Tuning a helical minibinder against a CREG-like beta-barrel protein

An aspartate stands out at this site: it sits on a target helix where the starting binder's second helix, third helix and a loop all converge. The target is a CREG-like beta-barrel domain-containing protein from a Betaproteobacteria bacterium, and the binder has 81 residues. All structures and binding effects here are computed, not measured.

Target sequence: MPRAWPQAGNDGAEARTVSGGADARRQLASCRAGVLSTSSRRHGGHPFGSLVLYVLDHQGRPVILVSRLAEHTRNMEADPRASLLAHDAALDPLAGARVTLLGRAVPLEASNPAAERYRRLFPDSEGLLALGDFSFFVLEPLAVRFIEGFGSIHWISAAEYLDSDVRA

Starting binder: MSPRQRRLLLLFADGVATRRFTDEPLEESAQDFLIAFALADGSPPGEPLSELIAALVRLARAGRASEESVRRLLDEFERRQ

The two are predicted to dock like this:
Amino acid sequence: MPRAWPQAGNDGAEARTVSGGADARRQLASCRAGVLSTSSRRHGGHPFGSLVLYVLDHQGRPVILVSRLAEHTRNMEADPRASLLAHDAALDPLAGARVTLLGRAVPLEASNPAAERYRRLFPDSEGLLALGDFSFFVLEPLAVRFIEGFGSIHWISAAEYLDSDVRA
Amino acid sequence: MSPRQRRLLLLFADGVATRRFTDEPLEESAQDFLIAFALADGSPPGEPLSELIAALVRLARAGRASEESVRRLLDEFERRQ
Repeated sequence: MPRAWPQAGNDGAEARTVSGGADARRQLASCRAGVLSTSSRRHGGHPFGSLVLYVLDHQGRPVILVSRLAEHTRNMEADPRASLLAHDAALDPLAGARVTLLGRAVPLEASNPAAERYRRLFPDSEGLLALGDFSFFVLEPLAVRFIEGFGSIHWISAAEYLDSDVRA
Repeated sequence: MSPRQRRLLLLFADGVATRRFTDEPLEESAQDFLIAFALADGSPPGEPLSELIAALVRLARAGRASEESVRRLLDEFERRQ
């Protein structure tokens, strides 16, 4: 009896999709900013977009710094469902890959290594932290949408995304 | 600091001096500035900028932001460059 095998010959799933999680993490790790989407508490749950800087933790979860007073922070406190869309603004949109990570926003302790990495990559943020109104959130992934440019579009499960071994 | 980064800093400082952040938390505006600054050239200038931003926000929170007080902070920042 044959061992389990990829059914590459029996379906449209080509070998290139075997490591989609790693490619998505690599793409997200290559960007520094993205659009955070939250559910507007002020306007009946309408999508609300914000520009954020982020880093990835060791499992690829986005970590962001937010003010307690910001609209997107109040939105996340009321409804933690959020997404992050990243596309390097310097790349040609027609040629560039992009990632949308759907997840839930969860507070993150400032002592977490990813929060420390955020401060190293964005040292100008230390002034904001000194004000006392800023804290970190991490996005726990639900699903990831990865577009690799022409003709390559993937849904990647949270498990596959988190299990990918892409270290920065 | 690049010319674009300098322009962004001066715009933020002017907003503080003229108190243009009336409908939005100042902290959010400061963060928006730092995001734009980081994206302009990708090279952060480090601790002096961080101290300047914190001082500008504190000045505005205390209700003491003016063209004169903001210029004094900017002059101190430039002297340390």

That aspartate is target D124. Each step edits the baseline, meaning the best binder so far, and is judged against it.

1. L34I changes a helix 2 leucine that rests against target D124 and L128. The edit is predicted to be tolerated, and the baseline stays. Isoleucine keeps the same partners, so moving the branch point seems to matter little.

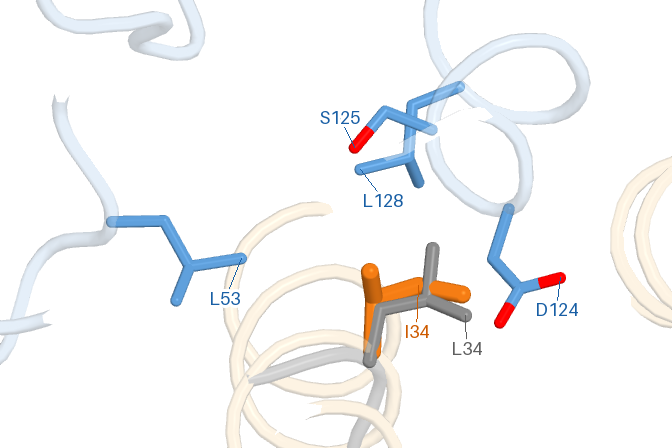
L34I near target D124 and L128, with the old side chain gray, the new one orange and target residues blue. Dashes in these pictures mark polar contacts in a single prediction; a bond that most other predictions lack is treated as absent in the text.

2. L49N puts a polar amide in helix 3, where leucine touches target D124. It ranks lower and is dropped. The complex cannot be modelled reliably, so contacts offer no explanation, though asparagine's poor helix propensity may contribute.

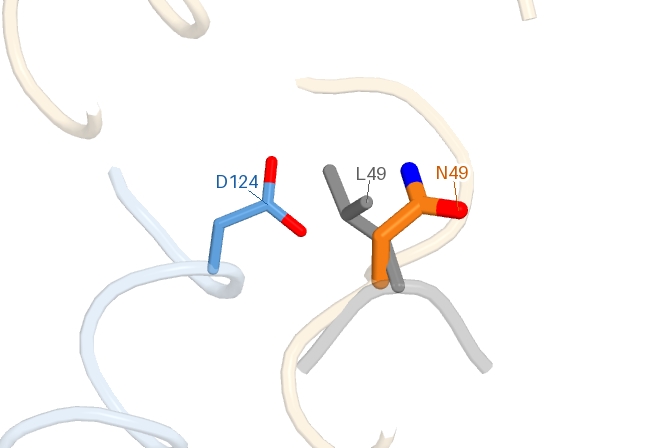
L49N beside target D124.

3. I35L alters the helix 2 residue lying on target strand residues L51, V52 and L53. Predicted affinity decreases, so isoleucine stays. No dependable binding geometry emerges, but since both side chains are similarly hydrophobic, shape is the likely issue.

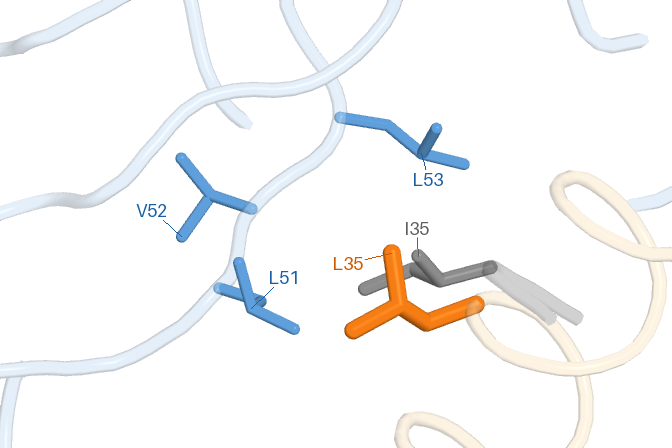
I35L with target L51, V52 and L53.

4. F37Y adds a hydroxyl to a helix 2 ring that only grazes target D124. The ranking hardly moves, and the baseline is unchanged. Tyrosine finds no consistent partner on the target, suggesting a peripheral position.

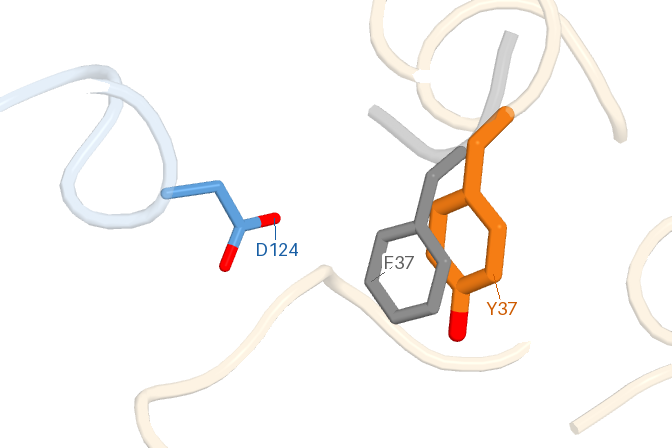
F37Y near target D124.

5. F37W enlarges the same ring at the fringe of target D124. This is predicted to be tolerated but is not adopted. Tryptophan also just brushes the aspartate, so its extra surface apparently goes unused.

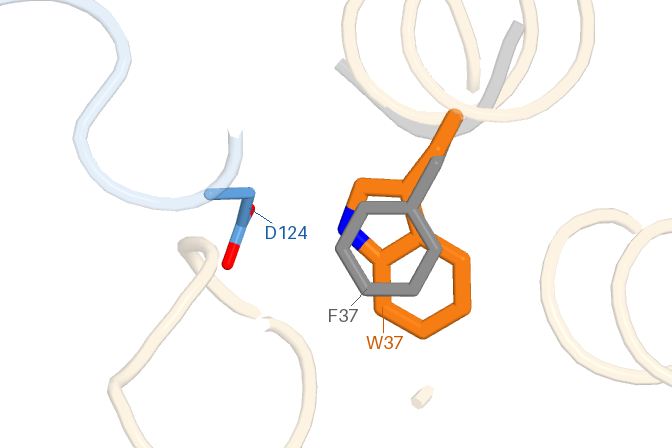
F37W near target D124.

6. L34R brings a positive charge to the leucine's place against target D124 and L128. Predicted binding is about the same, and leucine stays. Arginine forms a salt bridge with target D124, hydrogen bonds to Y118 and adds contact with L53 and S125. The cost of confining a flexible, charged side chain may cancel those gains.

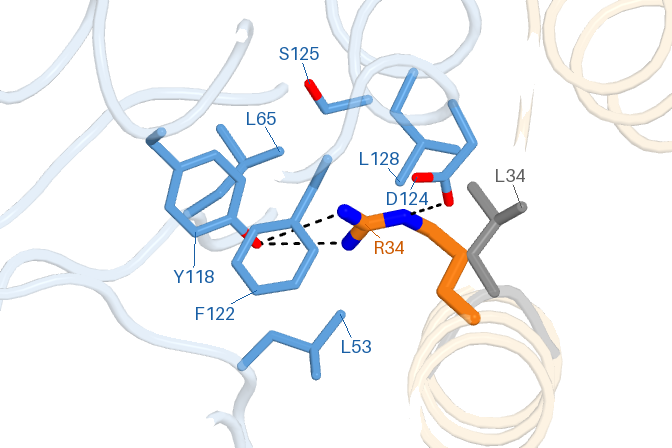
L34R among target L53, Y118, D124, S125 and L128.

7. F37E replaces the ring skimming target D124 with an acid. The edit is predicted to be damaging and is discarded. There is no trustworthy model of its contacts. Repulsion from the aspartate, or lost aromatic packing within the binder, would each fit the tolerance for tyrosine and tryptophan.

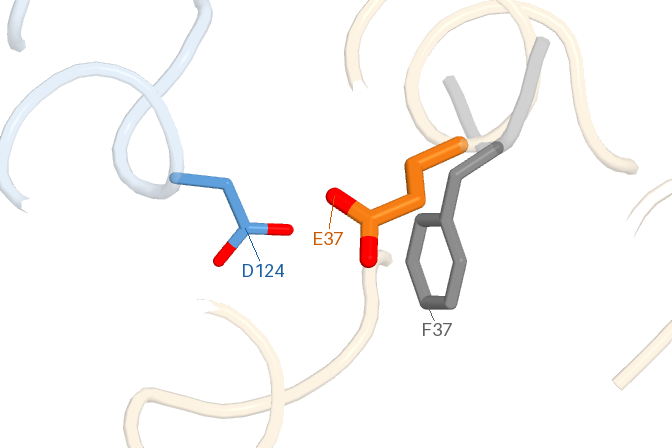
F37E near target D124.

8. E27L replaces a helix 2 glutamate that touches target F134 and lies close to D133. Predicted affinity increases greatly, and this becomes the baseline. Leucine nestles against target S67, L69, D133 and F134, while binder E24 takes over from P25 at target L69. The likely benefit is twofold: a repulsion between acids disappears, and a largely nonpolar patch gets a matching partner.

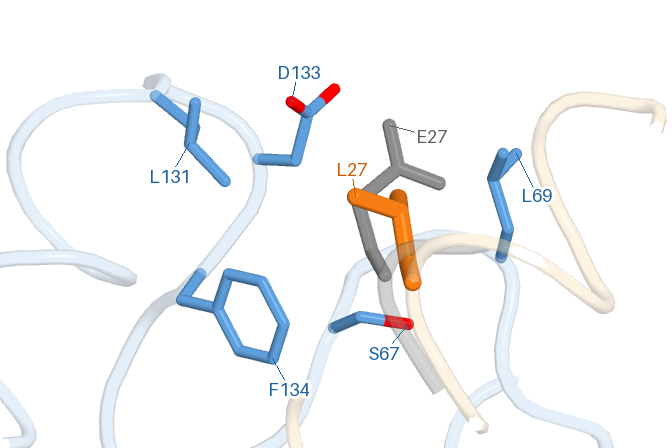
E27L with target S67, L69, D133 and F134.

9. L34Y tries an aromatic ring where leucine meets target D124 and L128. It ranks level with the baseline and is not kept. Tyrosine hydrogen bonds to target Y118 and also reaches L53, F122 and S125, but binder A38 loses touch with target L53. The bulky ring may cost as much in fit as it adds.

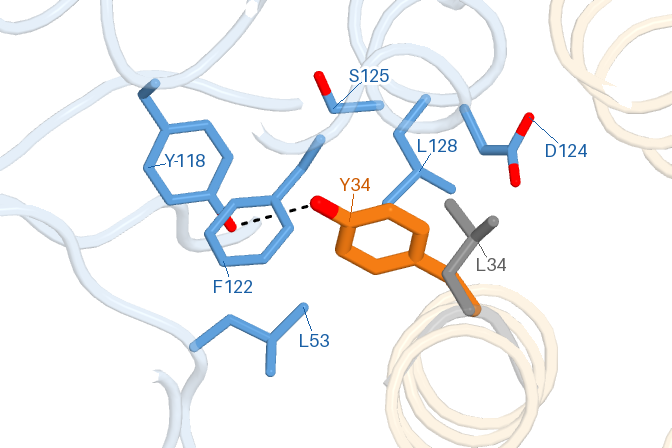
L34Y among target L53, Y118, F122, D124 and L128.

10. E24M removes a helix 2 charge that sits against target L69 and near E71. Predicted affinity is essentially unchanged, so glutamate remains. Methionine keeps the contact with target L69 and ends the pairing of like charges, which suggests that this particular repulsion costs little.

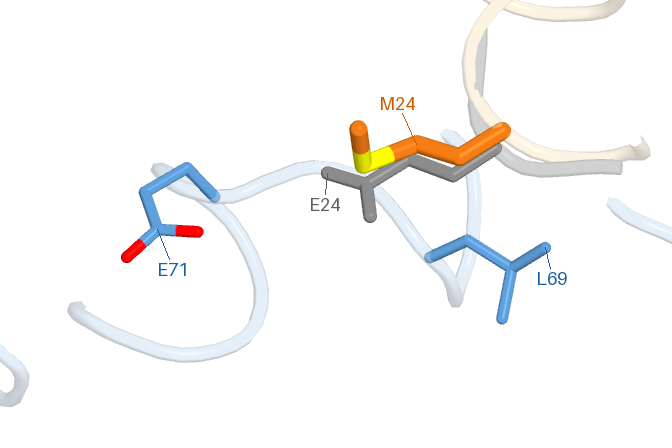
E24M beside target L69 and E71.

11. A30F puts a large ring on helix 2, where alanine makes only glancing contact with target L128. The design is predicted to bind far worse and is rejected. Its placement on the target is uncertain; plausibly there is no room for the ring.

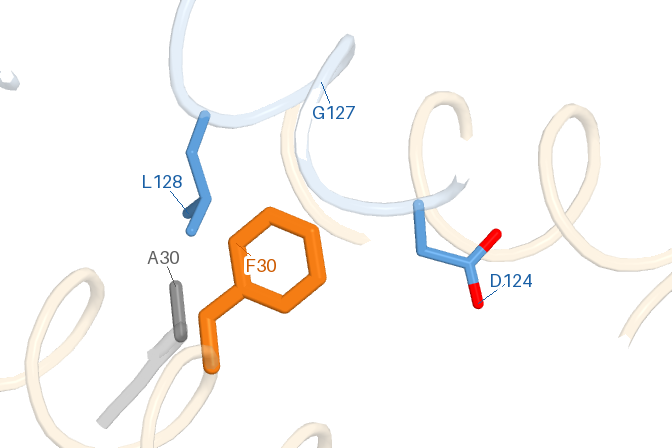
A30F with target D124, G127 and L128.

12. L39H introduces a polar ring at a helix 2 position contacting target A33 and L53. The edit is predicted to be tolerated, without displacing the baseline. Histidine keeps target A33 but loses L53, while binder L34 picks up target S125, perhaps an even trade.

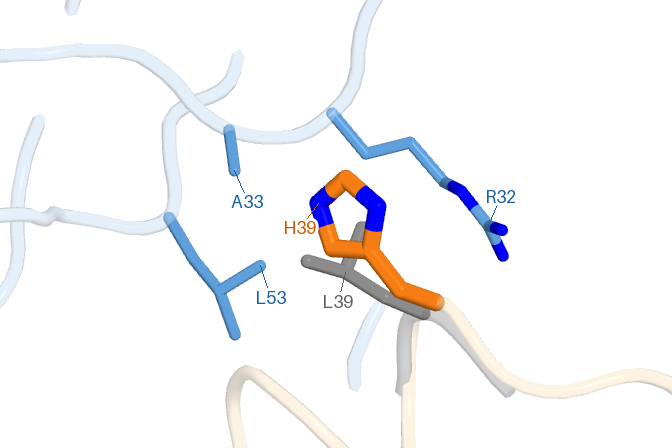
L39H near target R32, A33 and L53.

13. L27D places a short acid where leucine meets target S67, L69, D133 and F134. It ranks lower, and leucine is retained. Aspartate hydrogen bonds to target S67, but gives up L69 and puts negative charge beside D133. As with the original glutamate, an acid seems mismatched here, even though new hydrogen bonds also appear elsewhere.

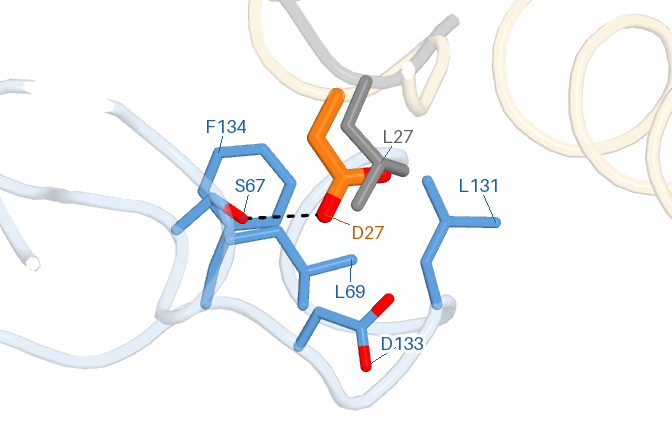
L27D with target S67, L69, D133 and F134.

14. V57F enlarges a helix 3 residue that leans on target L131. Predicted affinity decreases sharply, so valine stays. Phenylalanine still touches that leucine, but binder Q31 loses target L128, and binder R58 loses its hydrogen bond to the target A130 backbone. The ring may be wedging the surfaces out of register.

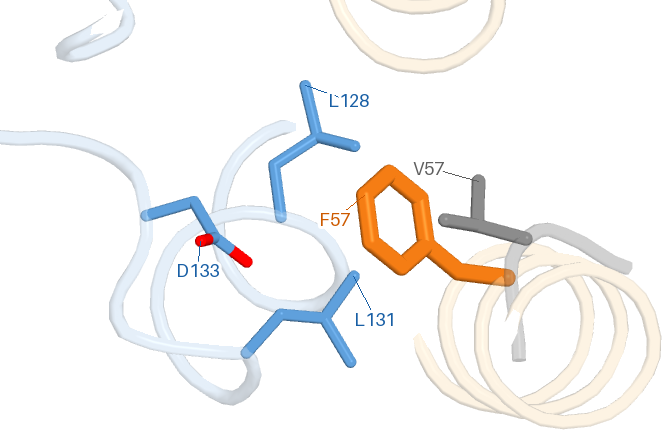
V57F near target L128, L131 and D133.

15. L34H sets an imidazole in the leucine's spot against target D124 and L128. The design ranks far higher and becomes the baseline, with E27L still in place. Histidine hydrogen bonds to both target Y118 and D124 while fitting among L53, F122, S125 and L128. Elsewhere, binder D23 gains a salt bridge with target R68. Arginine and tyrosine also reach target Y118, so that bond alone seems insufficient. Probably the compact ring satisfies both polar partners without crowding the pocket.

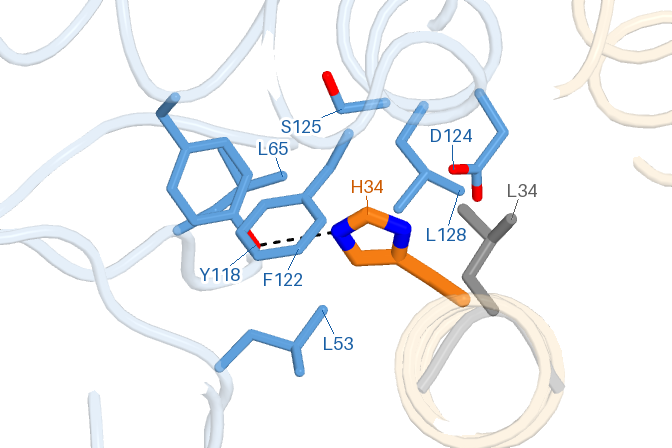
L34H among target L53, Y118, F122, D124, S125 and L128.

16. A54S adds a hydroxyl to the helix 3 alanine facing target G127. The predicted effect is neutral, and alanine is kept. Serine hydrogen bonds to that glycine's backbone, which may only repay the cost of stripping water from the hydroxyl.

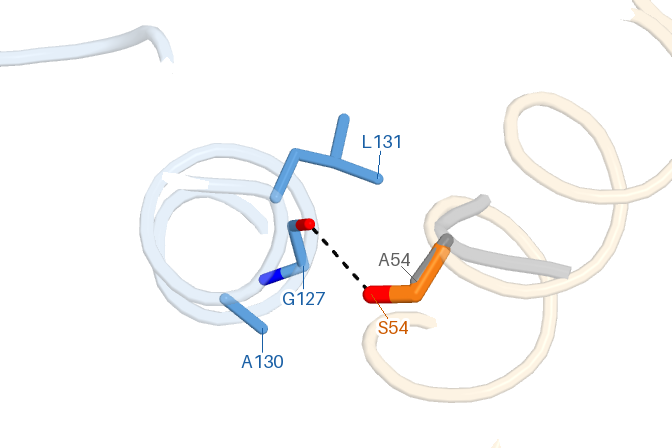
A54S with target G127, A130 and L131.

17. D23K reverses the charge of a helix 2 residue that pairs with target R68 and touches L69. This design is predicted to bind worse, and the baseline holds. Lysine has no salt bridge and scarcely reaches target L69. Losing the attraction to the arginine is the likely cause.

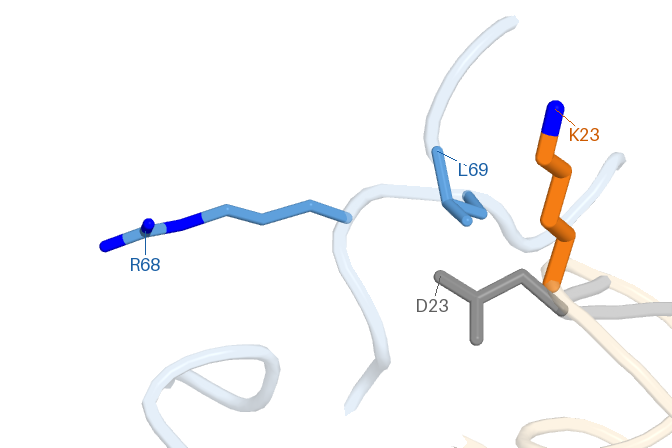
D23K beside target R68 and L69.

18. V57F, now in the binder carrying H34, again replaces the valine against target L131. It is predicted to be severely damaging and is dropped. The ring spreads over target G127, L128 and L131, but the binder's D23 salt bridge and its S50 hydrogen bond to the target P123 backbone disappear. Extra local contact seems to come at the expense of the overall fit.

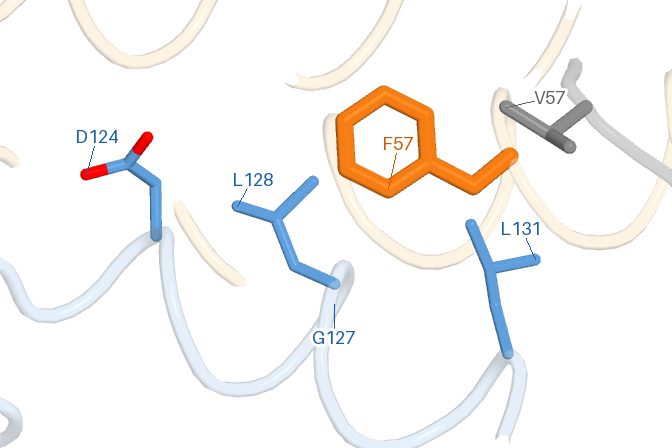
V57F with target D124, G127, L128 and L131.

The best design carries E27L and L34H. It ranks far higher than the start, and its interface is modelled with confidence.

Final binder: MSPRQRRLLLLFADGVATRRFTDEPLLESAQDFHIAFALADGSPPGEPLSELIAALVRLARAGRASEESVRRLLDEFERRQ

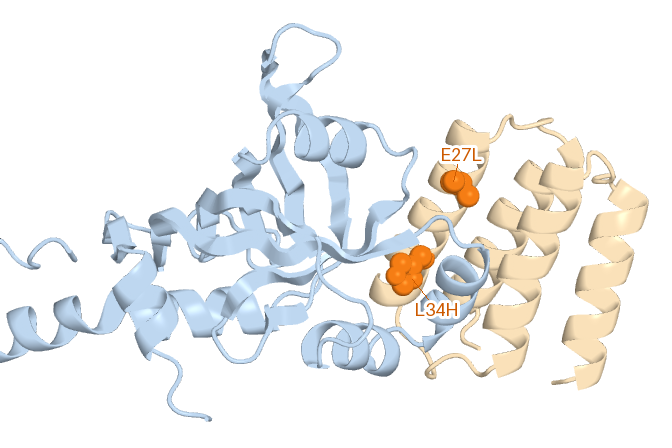
The final complex, with the target pale blue, the binder pale orange and the side chains changed by E27L and L34H as orange spheres.

For this target, the predictions favor two features of binder helix 2 above all. Position 27 does best with a nonpolar side chain, leucine here, against target L69 and F134, and poorly with an acid beside target D133. Position 34 does best with histidine linking target Y118 and D124; isoleucine, arginine and tyrosine merely match leucine.

Around these, the models favor isoleucine over leucine at binder position 35 on the target strand, and aspartate over lysine at 23, facing target R68. Binder Q31 and R58 hydrogen bond to the target backbone and binder R61 pairs with target D133, though no step tests them. Binder positions 24, 39 and 54 accept the alternatives tried, and 37 accepts other aromatics.

The predictions argue against bulky rings at binder positions 30 and 57, where alanine and valine appear to let the helices sit close to the target, and against glutamate at 37 or asparagine at 49. Added contacts seem to help only when the side chain also fits the space and charge around it.